# A two-helix minibinder against a Mycoplasmatota mobile element protein

A tyrosine sits in a short helix near the start of this mobile element protein from Mycoplasmatota, offering both an aromatic face and a hydroxyl. Beside it runs a strip of nonpolar side chains, edged by charged and polar ones.

Target sequence: MTFLPRNYLKQMSNKEKYKIVQGICNVEKANKQSYLLAKQSKSGYIKEAVLEPDNKLERVLNLLEETNKLIIENDFINKYTDKDWYEQYFCKSSYYKHKNNAVEEFLYYYLNS

Starting binder, 74 residues: ERERERERDREERALRRFQRAAQAFLSALDRAKRFAKRYVKRNGGSPRTVRRVAQRAEQRAARAFLRLLKEEFQ

Here is the predicted structure of the unmutated complex.
Amino acid sequence: MTFLPRNYLKQMSNKEKYKIVQGICNVEKANKQSYLLAKQSKSGYIKEAVLEPDNKLERVLNLLEETNKLIIENDFINKYTDKDWYEQYFCKSSYYKHKNNAVEEFLYYYLNS
Amino acid sequence: ERERERERDREERALRRFQRAAQAFLSALDRAKRFAKRYVKRNGGSPRTVRRVAQRAEQRAARAFLRLLKEEFQ
């Protein structure tokens, strides 16, 4: 039984979903970066306050359909990706249809896993 | 029939909870952006300063949002 069915996410605007997905990805990345920096700077003992993240972002990405995973990675995670990266894969209208589907699928798995 | 109705009710309640949390987060993002612009206008700074101030407040809002999701849905 699904906790929040995917079709209910269609009731939110796509622009709102983009902002929500961006927020989630930013926090997940920041947590991983903080862990990596603490790991690099420690003298050899582990302080209890710096725990390895549970990798929820990576688990959700691996549940996504391949096209959707590509979009989430390039549009919401990788900060150096060219803004026109999608042109080698999609026409513009097809790209936005896939992007809308990608944020829905991401939220579905992120909320229900 | 009866089970399908109860499932729909649970799903609608979950949707409303998510929508409320999401609206609070989106509102916080808007407030962070407006605050950053006002702060730089009053205290000086570059466009980079506006982005830095807004980004820090947006990150705090996102963390609060994720905490609510964890409490509500997990």

All structures and outcomes here are computed predictions, judged at the interface rather than measured. Each round makes its swaps on the parent, the best design so far.

Initially, the binder's first helix runs from the target's tyrosine, Tyr8, past Met12 to Glu16, Lys19 and Ile20. Its second helix covers target Ile20, Gly23, Ile24, Val27 and Leu111.

## The binder's tail and the Met12 patch

Round 1, Q74F, gives a large predicted loss. The binder's terminal Gln74 only grazes target Lys56, Tyr110 and Ser113, and with phenylalanine there the complex has no reliable model. Such light contacts do not explain so large a drop.

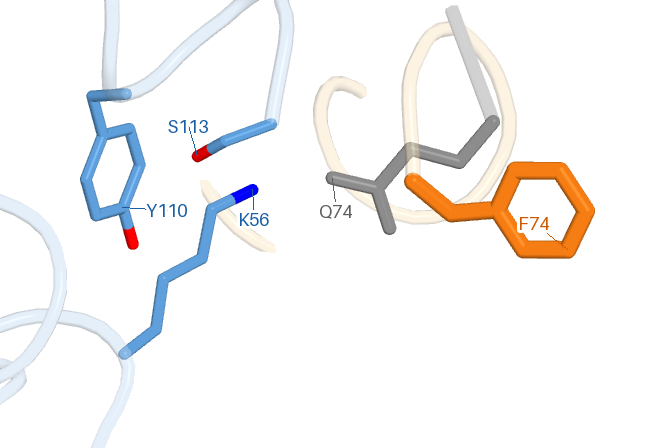
Q74F near target Lys56, Tyr110 and Ser113, with the old side chain in gray, the new one in orange and target residues in blue. Throughout, dashed lines are the polar contacts of just the one model drawn; the text follows the consensus of the predictions, so the two can differ.

In round 2, F18H ranks far worse. Binder Phe18, on the first helix, rests against target Leu4, Met12 and Leu111, whereas the histidine variant cannot be placed with confidence. A smaller, polar ring probably suits this greasy patch poorly.

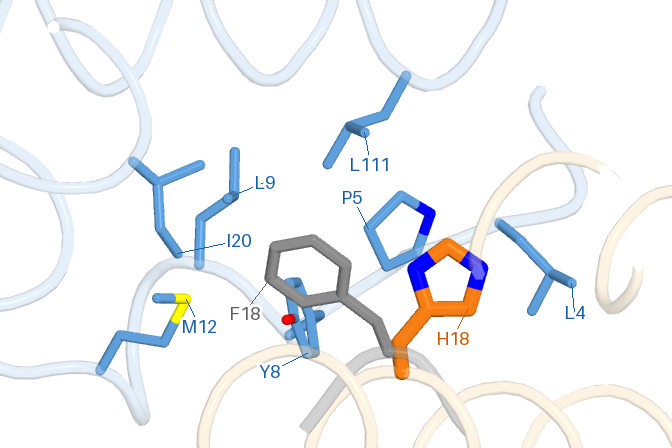
F18H among target Leu4, Pro5, Tyr8, Leu9, Met12, Ile20 and Leu111.

With E72F in round 3, predicted affinity decreases. Binder Glu72, late in the second helix, has no consistent target contact, and the variant's docking is uncertain. The contacts offer no cause.

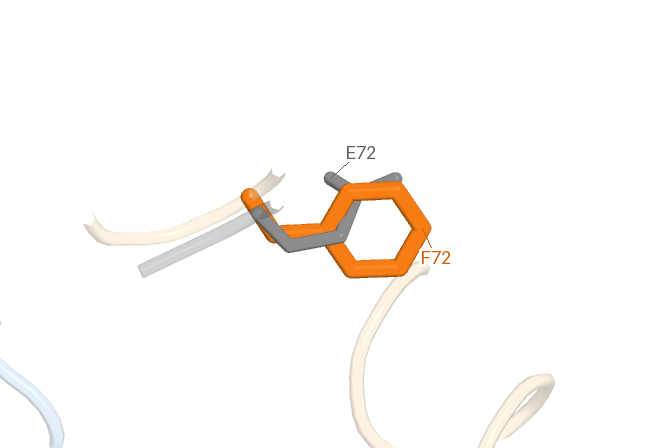
E72F, with no target residue close enough to draw.

## Around Ile20

Round 4, L26A+F65W, is predicted to diminish binding sharply. In the parent, binder Leu26 lies along target Glu16 and Lys19, while binder Phe65 meets Ile20. No dependable pose emerges for the variant. Alanine may give up useful surface, or tryptophan may crowd the interface, but the effects cannot be separated.

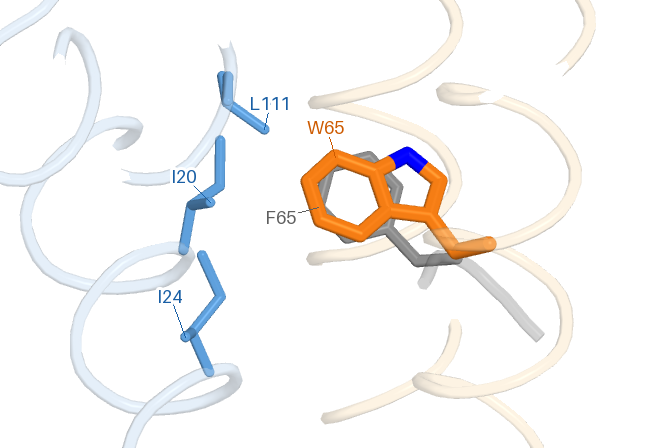
F65W beside target Ile20, Ile24 and Leu111.

E3K+A22G ranks worse in round 5. Binder Glu3 has no lasting hold on the target, and Ala22 just brushes target Met12 and Ile20. The variant's placement is unreliable. Glycine removes a methyl group and can loosen a helix, though the charge reversal may also contribute.

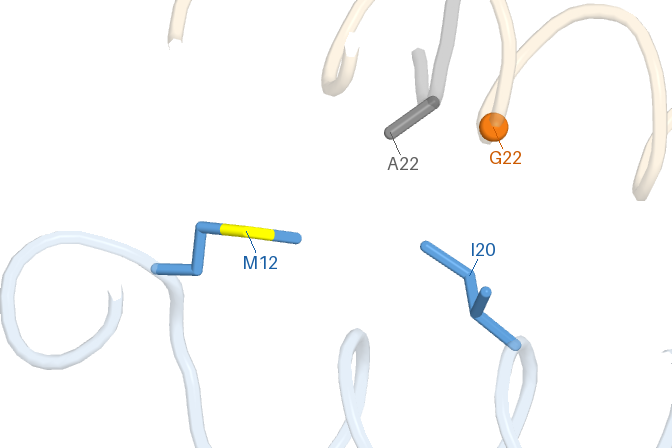
A22G next to target Met12 and Ile20.

Round 6, A22V, brings a large predicted gain and becomes the parent. Where alanine hardly reached, valine packs against target Ile20, suggesting that its branched side chain fills a nonpolar gap. Binder Phe18 and Gln19 also settle against target Tyr8, with Gln19 forming a hydrogen bond. Meanwhile, binder Glu11, Leu15 and Leu69 ease away from target Pro5, Leu4 and Leu111, respectively.

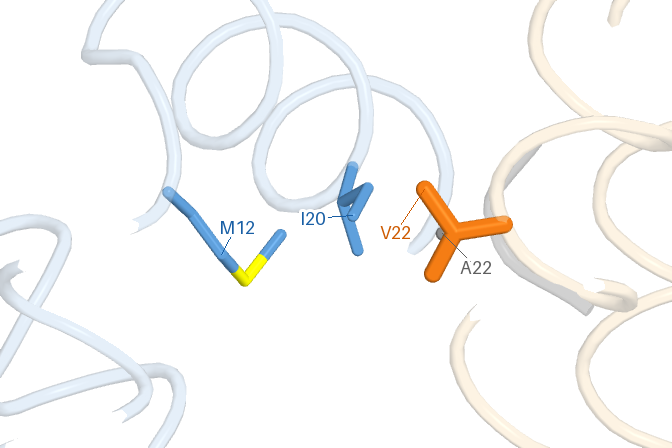
A22V with target Met12 and Ile20.

## The target's chain ends and Tyr8

For L69F+F73N, round 7 returns a predicted loss. On the second helix, Phe69 presses on target Leu111, which leucine only skimmed. Binder Asn73 hydrogen-bonds to the backbone of that same residue, but the packing of Phe73 on target Phe3 is gone, as is the Gln19 bond to Tyr8. The new contacts may not repay the lost aromatic pairing, although neither swap is isolated.

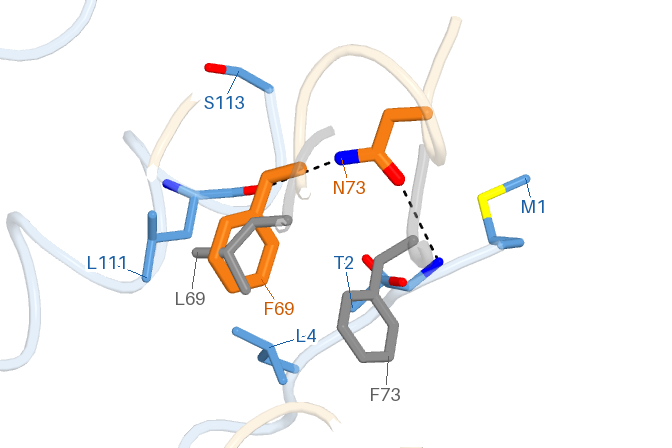
L69F+F73N near target Met1, Thr2, Leu4, Leu111 and Ser113, with the old binder laid onto the new pose.

Predicted affinity decreases steeply with L26Y+L69A in round 8. Binder Tyr26 keeps leucine's contacts with target Glu16 and Lys19, and Ala69 remains marginal at Leu111. Farther off, target Tyr8 loses its packing with binder Phe18 and its bond to Gln19. A shifted fit could be responsible, but the local contacts explain little.

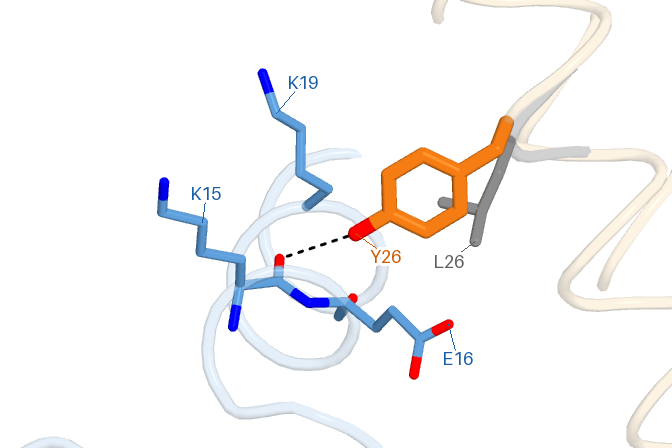
L26Y alongside target Lys15, Glu16 and Lys19.

Round 9, F18W, is predicted to boost binding and is carried forward. Tryptophan retains phenylalanine's contacts with target Leu4, Tyr8 and Leu111, and trades Phe3 for Met12. Binder Val22 now meets Met12 too. Backbone hydrogen bonds link binder Glu11 and Leu15 to Tyr8, while Gln19 lets go of it and Leu66 leaves target Val27. Taken with the histidine result, this suggests that the patch favors a broad, mostly nonpolar ring.

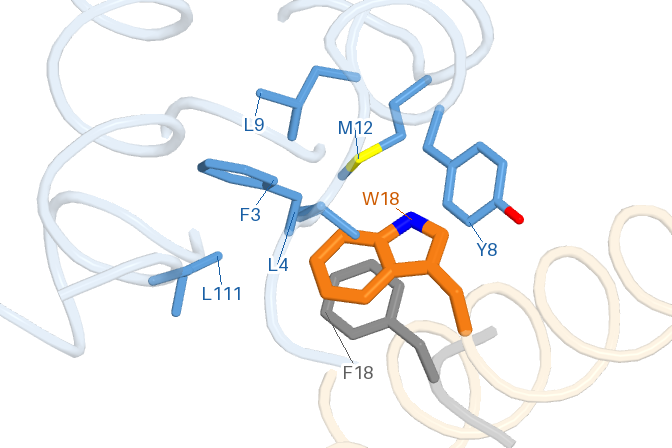
F18W among target Phe3, Leu4, Tyr8, Leu9, Met12 and Leu111.

Q74S leaves the ranking essentially unchanged in round 10, so the parent stays. Glutamine's faint contact with target Leu111 and Ser113 gives way to an equally faint one with Met1. The binder's tip seems to tolerate a small polar residue, despite the earlier result with phenylalanine.

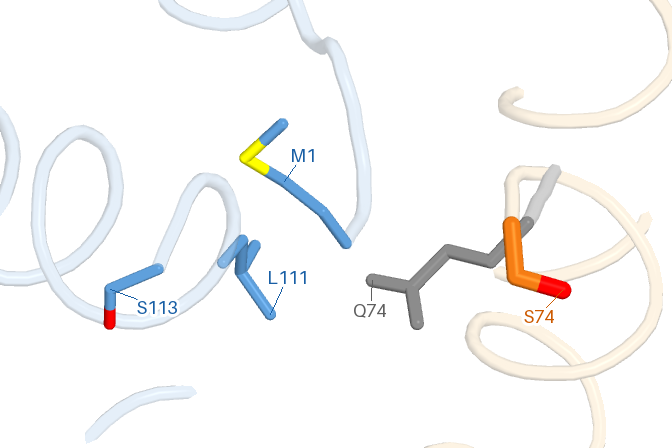
Q74S near target Met1, Leu111 and Ser113.

## The Val27 and Lys19 flanks

In round 11, A14G+Q59T ranks better, and both swaps enter the parent. Binder Gly14, like alanine, scarcely meets target Tyr8. On the second helix, Thr59 packs on target Val27, where glutamine only brushed Val27 and Ala30. Binder Leu66 regains Val27, and Glu11 adds a hydrogen bond to target Asn7. Threonine's methyl group plausibly suits the valine, but the credit belongs to the pair.

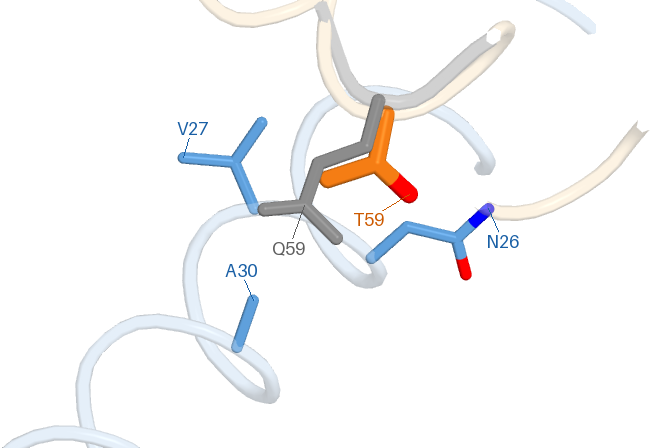
Q59T beside target Asn26, Val27 and Ala30.

Round 12, F25A, is predicted to diminish binding. Binder Phe25 spans target Lys19 and Ile20, while alanine barely reaches Ile20. Binder Val22 also slips off Ile20, and hydrogen bonds to target Asn7 and Glu16 disappear. New contacts from binder Trp18 and Gln19 apparently cannot compensate. The ring likely helps by covering both the isoleucine and the lysine's hydrocarbon stem.

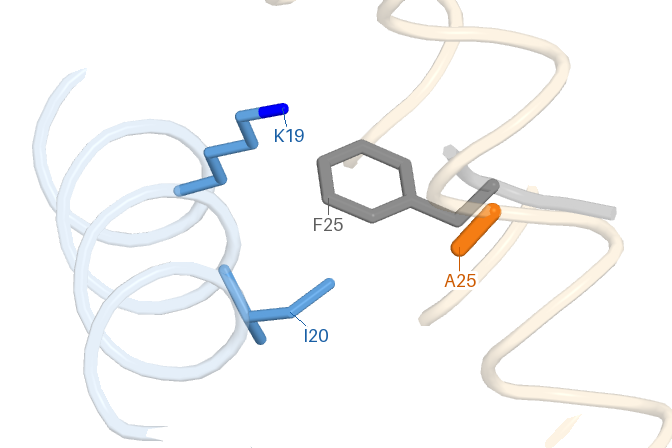
F25A facing target Lys19 and Ile20.

## The periphery and the Tyr8 edge

N43H makes no appreciable difference to the ranking in round 13 and is not kept. Neither side chain, at the far end of the binder's first helix, engages the target steadily. The distant bond from binder Glu11 to target Asn7 drops out, which suggests it matters little.

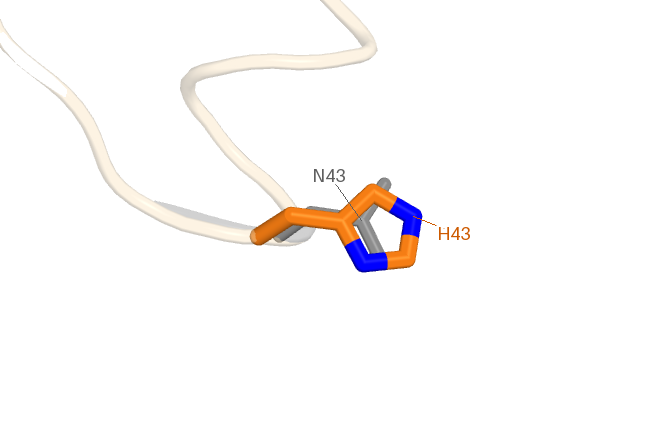
N43H, with no target residue within drawing range.

Predicted affinity holds level with L15E+L69V in round 14, and the parent stands. Binder Glu15 preserves leucine's backbone hydrogen bond to target Tyr8 and its packing on Tyr8 and Gln11, presumably because glutamate shares the backbone and has a hydrocarbon stem. Binder Val69 grazes target Leu4 instead of Leu111, while Phe73 moves from target Phe3 to Leu4.

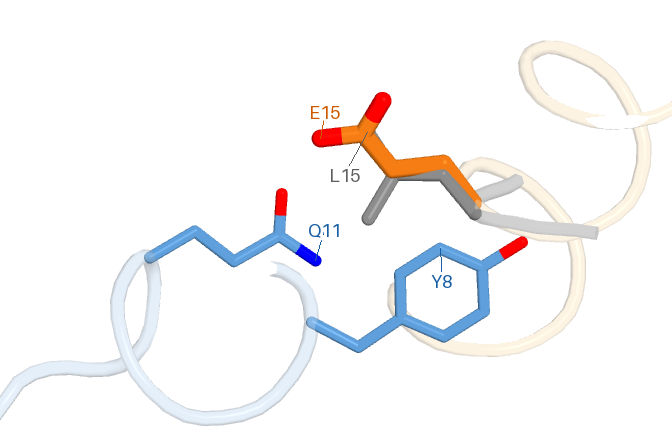
L15E against target Tyr8 and Gln11.

Round 15, E7G+N43H, ranks about even with the parent and is set aside. Both positions on the binder's first helix lack stable target contacts before and after, consistent with the neutral result.

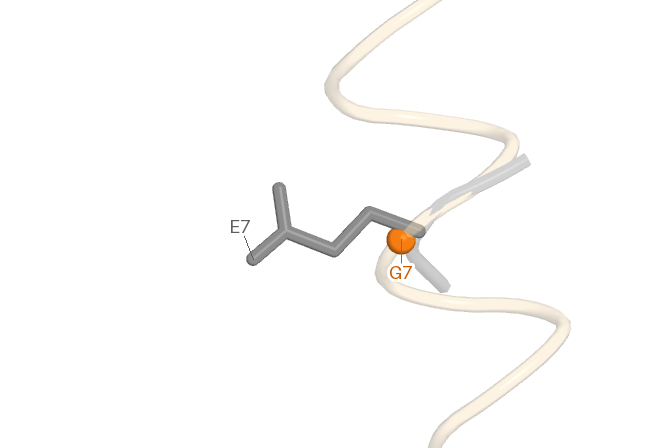
E7G, with no target residue near enough to show.

## Ile20 and Phe3

F25T+F73V produces a large predicted loss in round 16. Binder Thr25 surrenders phenylalanine's packing on target Lys19 and only skims Ile20. Binder Val73 lies against target Thr2 in place of Phe3, and Leu66 loses target Val27. Shrinking position 25 echoes the alanine result, and removing a second ring may deepen the loss, though its share is unknown.

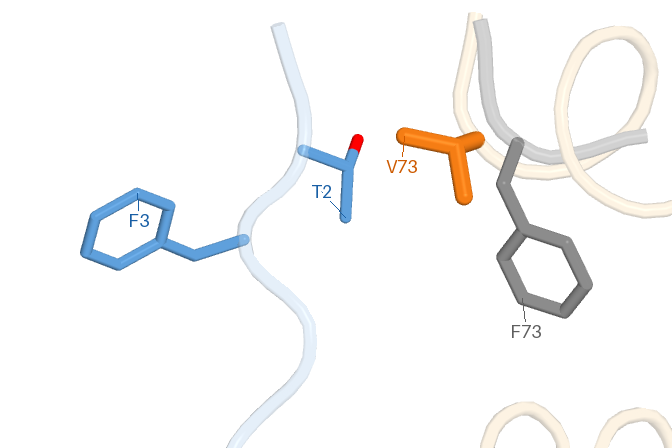
F73V near target Thr2 and Phe3.

## What the target favors

The best design carries A14G+F18W+A22V+Q59T. It ranks far better than the start, with a confidently predicted interface.

Final sequence: ERERERERDREERGLRRWQRAVQAFLSALDRAKRFAKRYVKRNGGSPRTVRRVAQRAETRAARAFLRLLKEEFQ

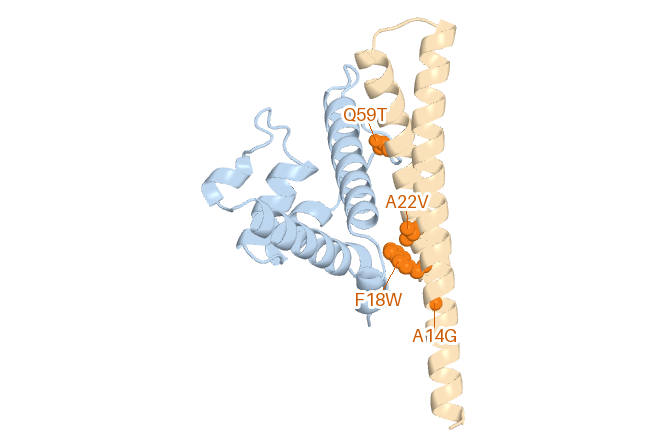
The final complex, with the target in pale blue, the binder in pale orange and side chains that differ from the start as orange spheres.

The predictions favor a nonpolar center on the binder's first helix. Position 18 prefers a large aromatic, with tryptophan reaching target Leu4, Tyr8, Met12, Ile20 and Leu111. Position 22 prefers valine to alanine against Met12 and Ile20, and position 25 prefers a ring across Lys19 and Ile20. These have the clearest support from single swaps.

Support elsewhere comes from paired swaps or modelled contacts. Binder Leu26 lies along target Glu16 and Lys19. On the second helix, Phe65 covers target Ile20, Leu66 covers Ile24 and Val27, Thr59 meets Val27, Ala62 fits against Gly23, and Phe73 pairs with Phe3. At the rim, binder positions 11 and 15 form backbone hydrogen bonds with target Tyr8, while Gln23 and Arg63 bond to target Glu16 and Asn31.

Binder positions 7, 15, 43 and 69 appear to tolerate some variation. The predictions argue against histidine at 18, small side chains at 25, and phenylalanine at 72 or 74, and they advise caution in replacing Leu26 or Phe73.